User: The target is a STAS domain-containing protein from Polaromonas sp.

Target sequence: MTEAMTNAAPEALIFPDTVTHNEASGCLDLLRSGAQSWQGNDVRIDASALNKFDSSALAVLLQIKREVQSLGKNLTILGLPKQLQELANLYGIQSVLEN

Starting antibody Fv, numbered sequentially along each chain: VH: QVQLQQPGAEVVKPGASVRLSCKASGYGYGLNAINWVKQRPGQGLEWIGNIITIVDKTNHNEKFKSKATLTADTSSSTAYMQLSSLTSDDSAVYYCARGDLDLQAFDYWGQGTTLTVSS VL: DVQMTQSPASLSVSVGETVTITCRASENINNYLAWYQQKQGKSPQLLVYAASNLAAGVPSRFSGSGSGTQYSLKINSLQSEDFGSYYCQHINVRSPTFGSGTKLEIK

The predicted pose of the binder on its target:
């Protein structure tokens, strides 16, 4: 559900439950739009619903992190699945995803 | 469709350096590495190193760490390997190959560049 | 680094025979193993990934098996186009390691 017009900032942008190569472009477009309209310097992405993925999910997170940083903002990723964290660690990129 | 294009041959003198290229096309989303593999005539395959191009992160076989420098130019979709201080032992075919992190395999290979180090 | 011991180094066989090539890893590699075929003068081509999954377009006469430290590639009913060199590989983004190879020759 999209939050209605309020003075309160949303708690987080929602990373979808399914992000494979088929969903990656659409997922990135939604997160980009959300980051650009985010009020404040600390963009938050909640990935706790993510349960079906391939390495495209990591590629999306890396790309959105670069774009958020180019806006002069910080990114916090919440609830990243353990299996995806282990994959990031295997490739030596886990620190790129951490704040 | 992913394709990896390499020059067919390079001839260089001992002591020189050479930069080999691997131009990729048909990349989709996904975390991919471009791997470099050496094969001397009549010999097996030997991994040199790779670059994970989206984060510009490299890994090397320790044997090649001082010999090979790995870079990528994302605007031209080209990975490079520079080999320094060439000797006759460096004469080989050099392949680039895509490491598909989801398949956990090298699923696409370039045709290879034959490097001849000739005095 | 994981060391891969591949055997045999070479094999002379007739069309129609069944061939098994083995690969032993120095430690448990958890099915992170691929097999490649290389025909004379050509680039290697992927046959098997994750120990037992056939790559797209690979004939069903090829199969991979194994776990832990021991893995095999089996070719049933060998065809004349199957000769060449075969390599196993421990797949690791930071330090992949190839076996020494098996040259398969048609008798």
């Amino acid at each position: 559900m999209t939050e209605a017009m309020t003075n309160a900032a949303p708690e987080a942008l929602i990373f979808p439950d399914t992000v494979t190569h088929n969903e990656a472009s659409g997922c990135l477009d939604l997160l980009r739009s959300g980051a650009q309209s985010w009020q404040g310097n600390d963009v938050r992405i909640d990935a706790s619903a993510l349960n079906k993925f391939d390495s495209s999910a990591l590629a999306v997170l890396l790309q959105i992190k670069r774009e958020v940083q180019s806006l002069g903002k910080n990114l916090t990723i919440l609830g990243l699945p353990k299996q995806l964290q282990e994959l990031a660690n295997l490739y030596g990129i886990q620190s790129v995803l951490e704040n | 469709q992913v394709q990896l294009q390499q020059p067919g041959a390079e001839v260089v003198k001992p002591g020189a350096s050479v930069r080999l290229s691997c131009k990729a096309s048909g990349y989709g989303y996904g975390l991919n590495a471009i791997n470099w593999v050496k094969q001397r005539p009549g010999q097996g395959l030997e991994w040199i190193g790779n670059i994970i191009t989206i984060v510009d992160k490299t890994n090397h076989n320790e044997k090649f760490k001082s010999k090979a420098t790995l870079t990528a130019d994302t605007s031209s979709s080209t990975a490079y390997m520079q080999l320094s201080s060439l000797t006759s032992d460096d004469s080989a075919v050099y392949y680039c190959a895509r490491g598909d992190l989801d398949l956990q395999a090298f699923d696409y290979w370039g045709q290879g560049t034959t490097l001849t180090v000739s005095s | 680094d994981v060391q891969m011991t591949q055997s045999p180094a070479s094999l002379s066989v007739s069309v129609g025979e069944t061939v098994t090539i083995t690969c032993r890893a120095s430690e448990n590699i958890n099915n992170y193993l691929a097999w490649y075929q290389q025909k004379q003068g050509k680039s290697p081509q992927l046959l098997v990934y994750a120990a037992s999954n056939l790559a797209a377009g690979v004939p069903s006469r090829f199969s991979g098996s194994g776990s832990g430290t021991q893995y095999s590639l089996k070719i049933n009913s060998l065809q004349s186009e199957d000769f060449g060199s075969y390599y196993c590989q421990h797949i690791n983004v930071r330090s992949p390691t190839f076996g020494s190879g098996t040259k398969l020759e048609i008798k």

Advisor: All structures and binding outcomes here are predictions, with no experiments behind them.

User: VH K57 rests against target G92, and VH L101 packs and hydrogen-bonds with Y91. Do VH K57R and L101R make the binder stick better?

Advisor: No, they make predicted binding worse. No reliable pose emerges. Arginine may suit the aromatic surface of Y91 poorly, though either mutation could be responsible.

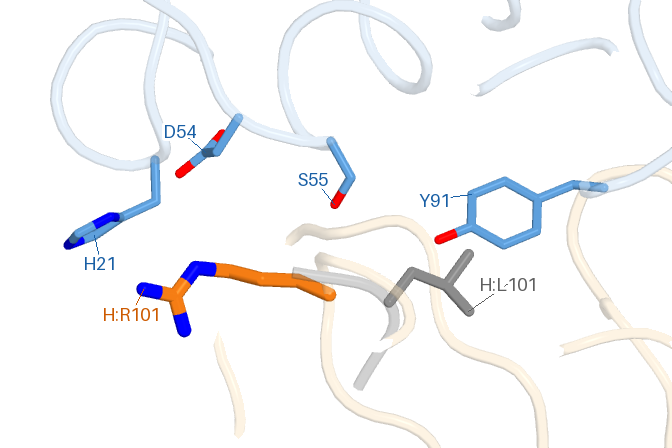
VH L101R is overlaid on the earlier pose near target D54, S55 and Y91, with the old side chain gray, the new orange and the target blue. Dashes in these pictures mark polar contacts in a single prediction; the text follows the consensus of the predictions, so the two can differ.

User: VH I52 grazes target Y91, while VH I54 contacts A59, L62 and R66. Is binding better after VH I52Y and I54L?

Advisor: It's predicted to be worse. The binder's placement becomes uncertain. Tyrosine is the larger change and may crowd the interface.

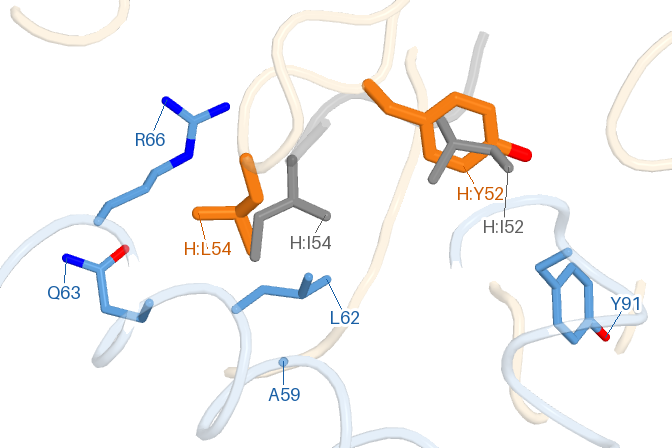
VH I52Y and I54L are shown with target A59, L62, R66 and Y91.

User: VH G30 brushes target S55, S56 and A59, and VH D102 hydrogen-bonds to S55 beside D54. Do VH G30P and D102N raise binding?

Advisor: No, the variant is expected to bind worse, and its pose is unresolved. Asparagine removes a like-charge pairing with D54 but may weaken the S55 bonds, while proline could distort CDR-H1.

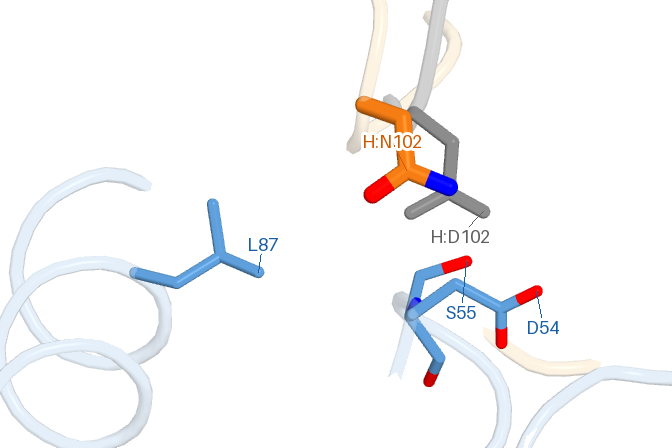
VH D102N is shown with target D54, S55 and L87.

User: VL R94 hydrogen-bonds to the backbone of target N89 and L90. Does VL R94K, with VH G30N near S55, improve things?

Advisor: No, predicted binding stays roughly where it was. The lysine only grazes G92, the asparagine lightly touches H21, S55 and S56, and VH I54 leaves A59. The arginine's bonds seem dispensable.

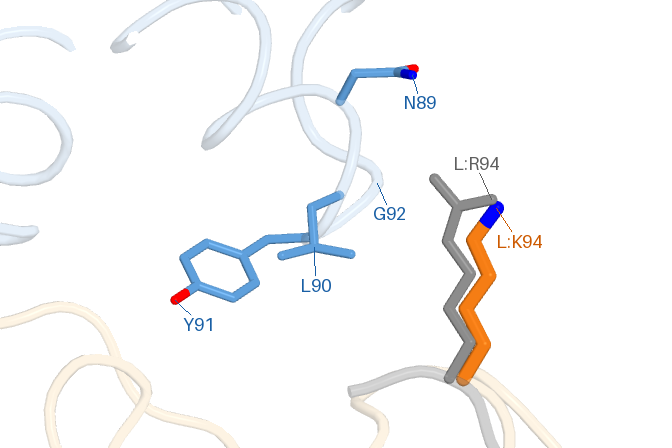
VL R94K is shown with target N89, L90 and G92.

User: At those same contacts, is binding better after VH G30N and VL R94Q?

Advisor: Not better; about unchanged in the model. Glutamine bonds to the L90 backbone, and asparagine has no lasting contact. VL 94 apparently needs no positive charge.

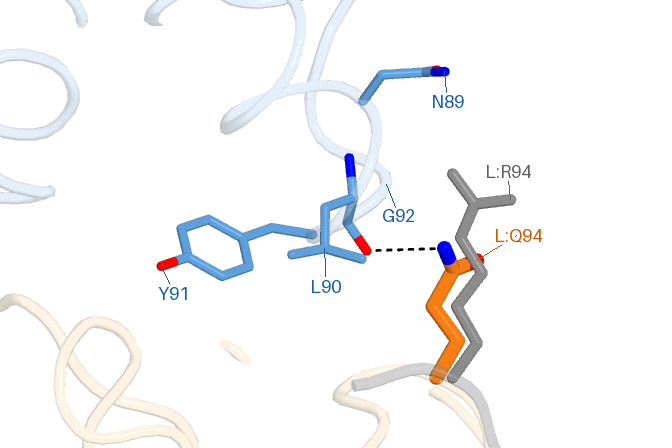
VL R94Q is shown with target N89, L90 and G92.

User: VH V55 touches target L62, VH L101 sits on Y91, and VH Q104 has no stable contact. Do VH V55A, L101F and Q104H help?

Advisor: Yes, predicted binding goes up, and this becomes the template. Alanine meets L62 and V96, phenylalanine packs on Y91, and VH L31 adds packing on S55. Histidine makes no steady contact. Aromatic pairing and a closer hydrophobic fit are plausible reasons, but no mutation is isolated.

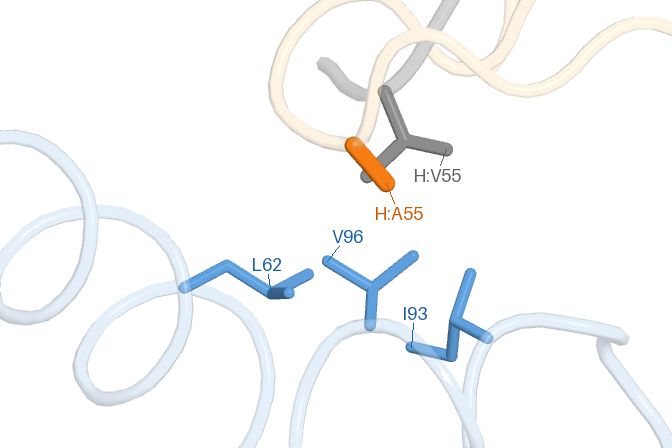
VH V55A is shown with target L62, I93 and V96.

User: VH L31 contacts target S55, L58 and Y91, and VH D102 bonds to S55. Do VH L31V and D102N make it stick better?

Advisor: No, they make predicted binding far worse, leaving no trustworthy pose. Both variants with D102N fare badly, suggesting that the aspartate matters, although neither tests it alone.

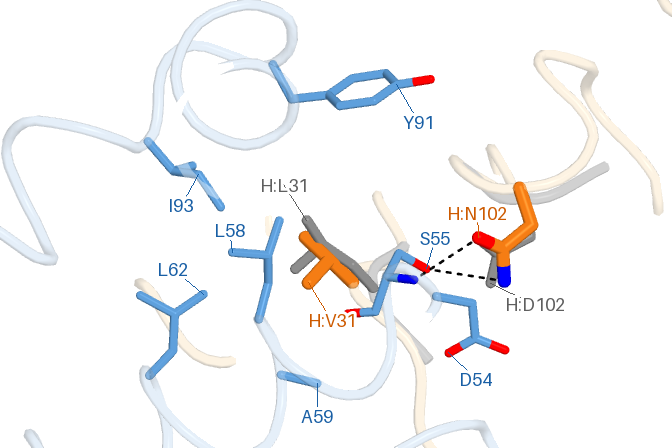
VH L31V and D102N are shown with target D54, S55 and L58.

User: VH G30 and L31 lie by target S55, and VH F101 packs on Y91. Is binding better after VH G30F, L31D and F101Y?

Advisor: It's far worse in the prediction, with no dependable pose. A ring replacing glycine may not fit, and aspartate would put charge beside hydrophobic L58.

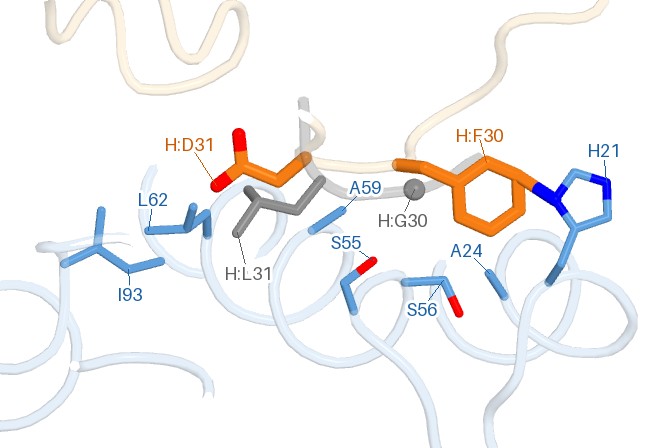
VH G30F and L31D are shown with target S55, S56, A59 and L62.

User: VH Y29 packs against target A24 and S25, and VH L31 against S55, L58 and Y91. Do VH Y29D and L31T raise binding?

Advisor: No, the variant is expected to bind worse. Aspartate makes no stable contact, and threonine only bonds to the S55 backbone. VH H104 gains Y91 and VH K57 gains I93, apparently too little to offset the lost packing.

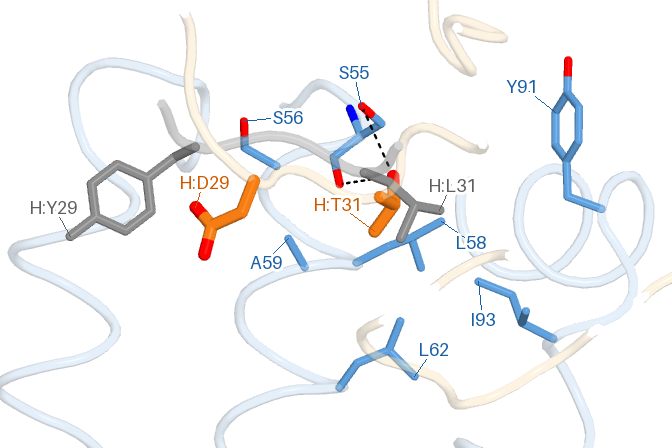
VH Y29D and L31T are shown with target S55, L58 and Y91.

User: Starting from those same template contacts, do VH Y29R and L31A improve things?

Advisor: Yes, they improve predicted binding and join the template. Arginine packs and hydrogen-bonds with target H21, while alanine keeps the backbone bond to S55. Again VH H104 reaches Y91 and VH K57 reaches I93. A smaller residue at VH 31 may let these settle in, with arginine supplying a contact that aspartate lacks.

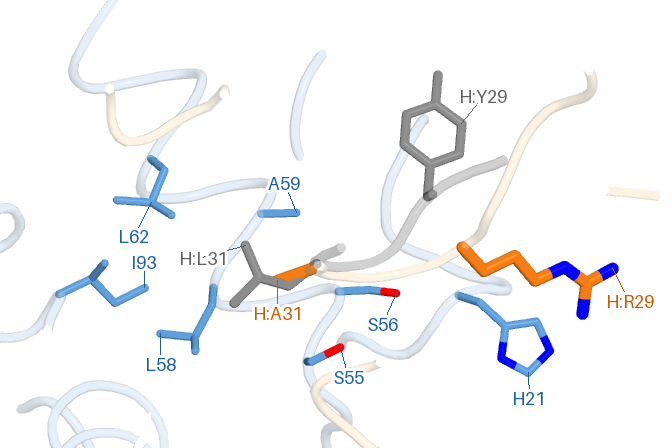
VH Y29R and L31A are shown with target H21, S55 and L58.

User: VH I54 lies on target A59, L62 and Q63, and VL Y32 on L90. Is binding better after VH I54E and VL Y32N?

Advisor: No, it's predicted to be far worse. Glutamate keeps only L62, asparagine loses L90, and VH A55 slips off L62, though VH T74 gains a bond to R66. Polar residues probably cover these hydrophobic patches poorly.

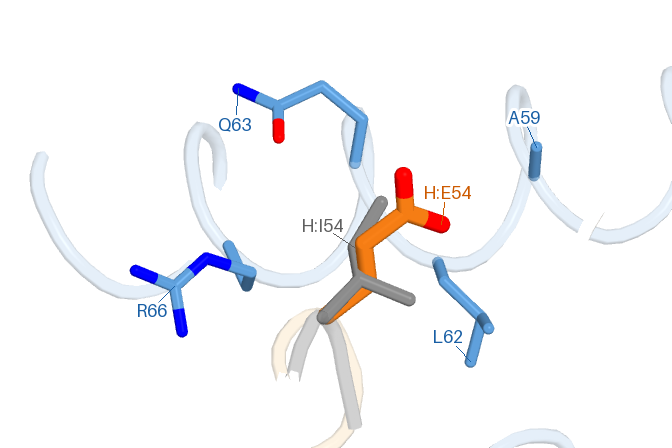
VH I54E is shown with target A59, L62, Q63 and R66.

User: VH G30 skims target S55, S56 and A59, while VL V93 contacts L90, Y91 and G92. Do VH G30W and VL V93L help?

Advisor: No, modelled binding falls sharply. Tryptophan packs on A24, A59 and V60, and VH I54 gains a bond to R66. However, leucine drops G92, VH R29 loses its H21 packing, and VH A31 loses its S55 bond. The large ring may displace CDR-H1.

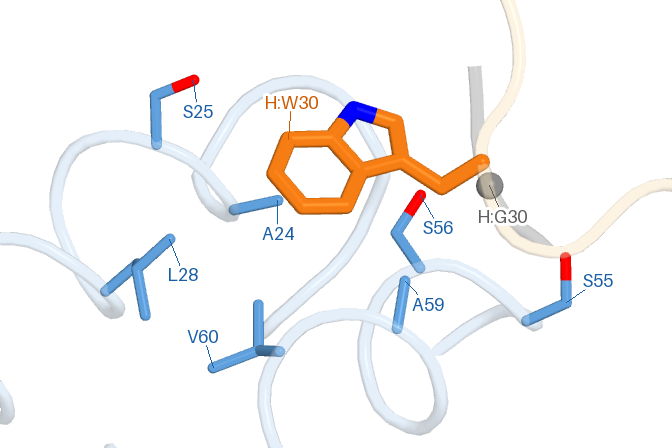
VH G30W is shown with target A24, S55, A59 and V60.

User: VH I54 covers target A59, L62 and Q63, and VL N92 grazes L90. Do VH I54L and VL N92G make it stick better?

Advisor: Yes, they improve predicted binding, giving a new template. Leucine keeps A59 and L62, glycine still grazes L90, and VL V93 loses Y91. The contacts don't explain the gain. It does hint that I52Y was the trouble in the earlier I54L variant.

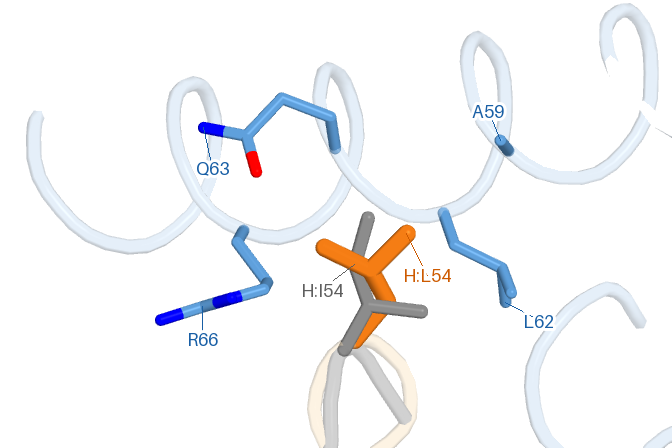
VH I54L is shown with target A59, L62 and Q63.

User: VH A55 touches target L62, I93 and V96, and VH H104 packs and hydrogen-bonds with Y91. Is binding better after VH A55V and H104F?

Advisor: It's far worse in the model. Valine loses I93. Phenylalanine packs on L87, L90 and Y91 but cannot make histidine's hydrogen bond, which may matter more than extra hydrophobic contact.

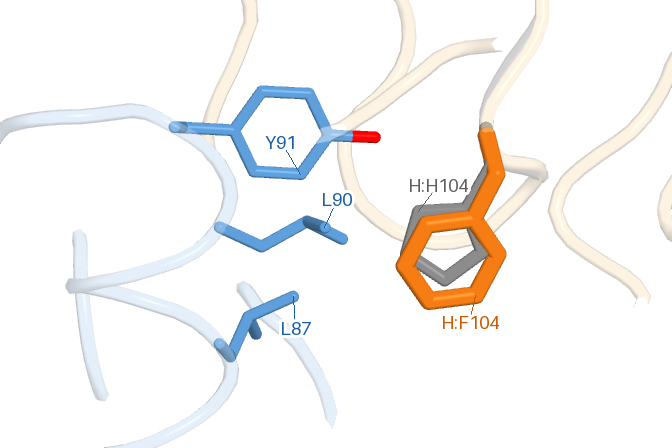
VH H104F is shown with target L87, L90 and Y91.

User: VH A31 bonds through its backbone to target S55, and VH F101 packs on L58 and Y91. Do VH A31I and F101L raise binding?

Advisor: No, the variant is expected to bind far worse. Isoleucine reaches L58, A59 and L62 but loses the S55 bond, leucine keeps only Y91, and VH D102 presses against like-charged D54. Added bulk at VH 31 may shift the loop.

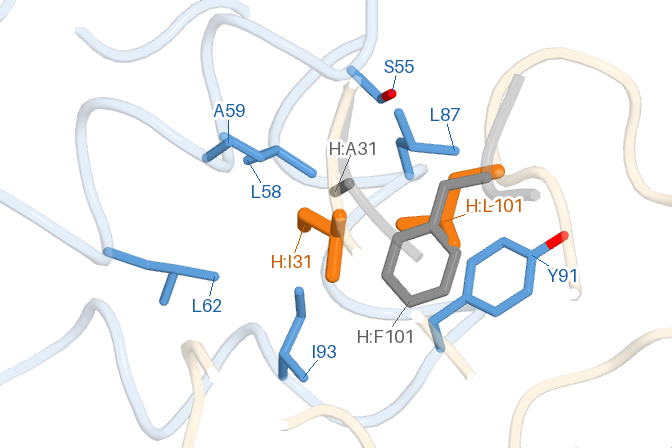
VH A31I and F101L are shown with target S55, L58, L62 and Y91.

User: VL I91 packs on target Y91, and VL R94 now has no lasting contact. Do VL I91T and R94Q improve things?

Advisor: Yes, they improve predicted binding and are kept. Threonine makes no steady contact, but glutamine settles on Y91 and G92. VH K57 gains G92, while VH A55 loses L62 and VL V93 loses its L90 packing. R94Q made little difference in its earlier variant, so any benefit may depend on I91T or the changed template.

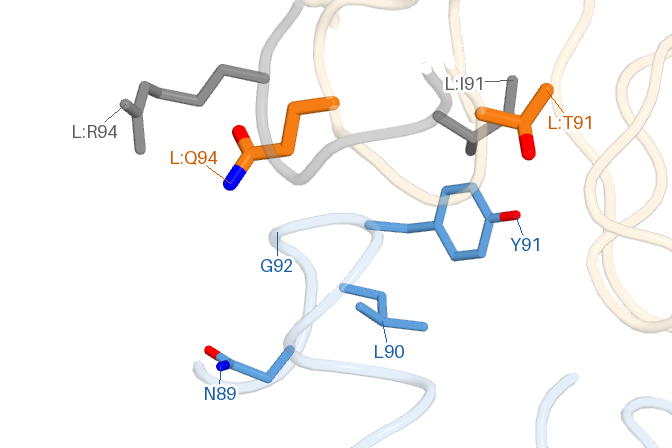
VL I91T and R94Q are shown with target L90, Y91 and G92.

User: Which design comes out best, and what does this target want?

Advisor: That last variant is best, with a confidently modelled interface and far better predicted binding than the start: VH: QVQLQQPGAEVVKPGASVRLSCKASGYGRGANAINWVKQRPGQGLEWIGNIITLADKTNHNEKFKSKATLTADTSSSTAYMQLSSLTSDDSAVYYCARGDFDLHAFDYWGQGTTLTVSS VL: DVQMTQSPASLSVSVGETVTITCRASENINNYLAWYQQKQGKSPQLLVYAASNLAAGVPSRFSGSGSGTQYSLKINSLQSEDFGSYYCQHTGVQSPTFGSGTKLEIK

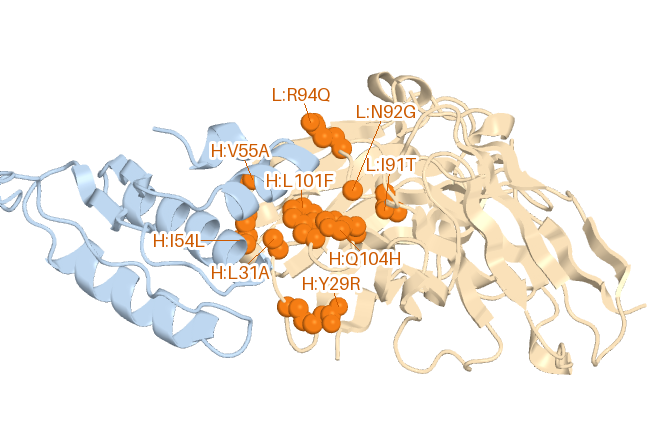
The final complex has the target in pale blue, the binder in pale orange and the mutated side chains as orange spheres.

The predictions favor surrounding target Y91 with an aromatic ring at VH 101, a hydrogen-bonding histidine at VH 104 and glutamine at VL 94. At target S55, they favor aspartate at VH 102, despite nearby D54, and alanine at VH 31 with its backbone bonds intact.

The hydrophobic patches suit nonpolar cover: leucine at VH 54 on A59 and L62, a small alanine at VH 55 on I93 and V96, and tyrosine at VL 32 on L90. The long side chain of VH K57 lies over G92 and I93.

The predictions disfavor large rings or proline at VH 30, beta-branched residues at VH 31, acidic residues at VH 29, 31 or 54, and trading hydrogen bonds to S55 or Y91 for extra packing. Every variant combines mutations, so these preferences are inferences.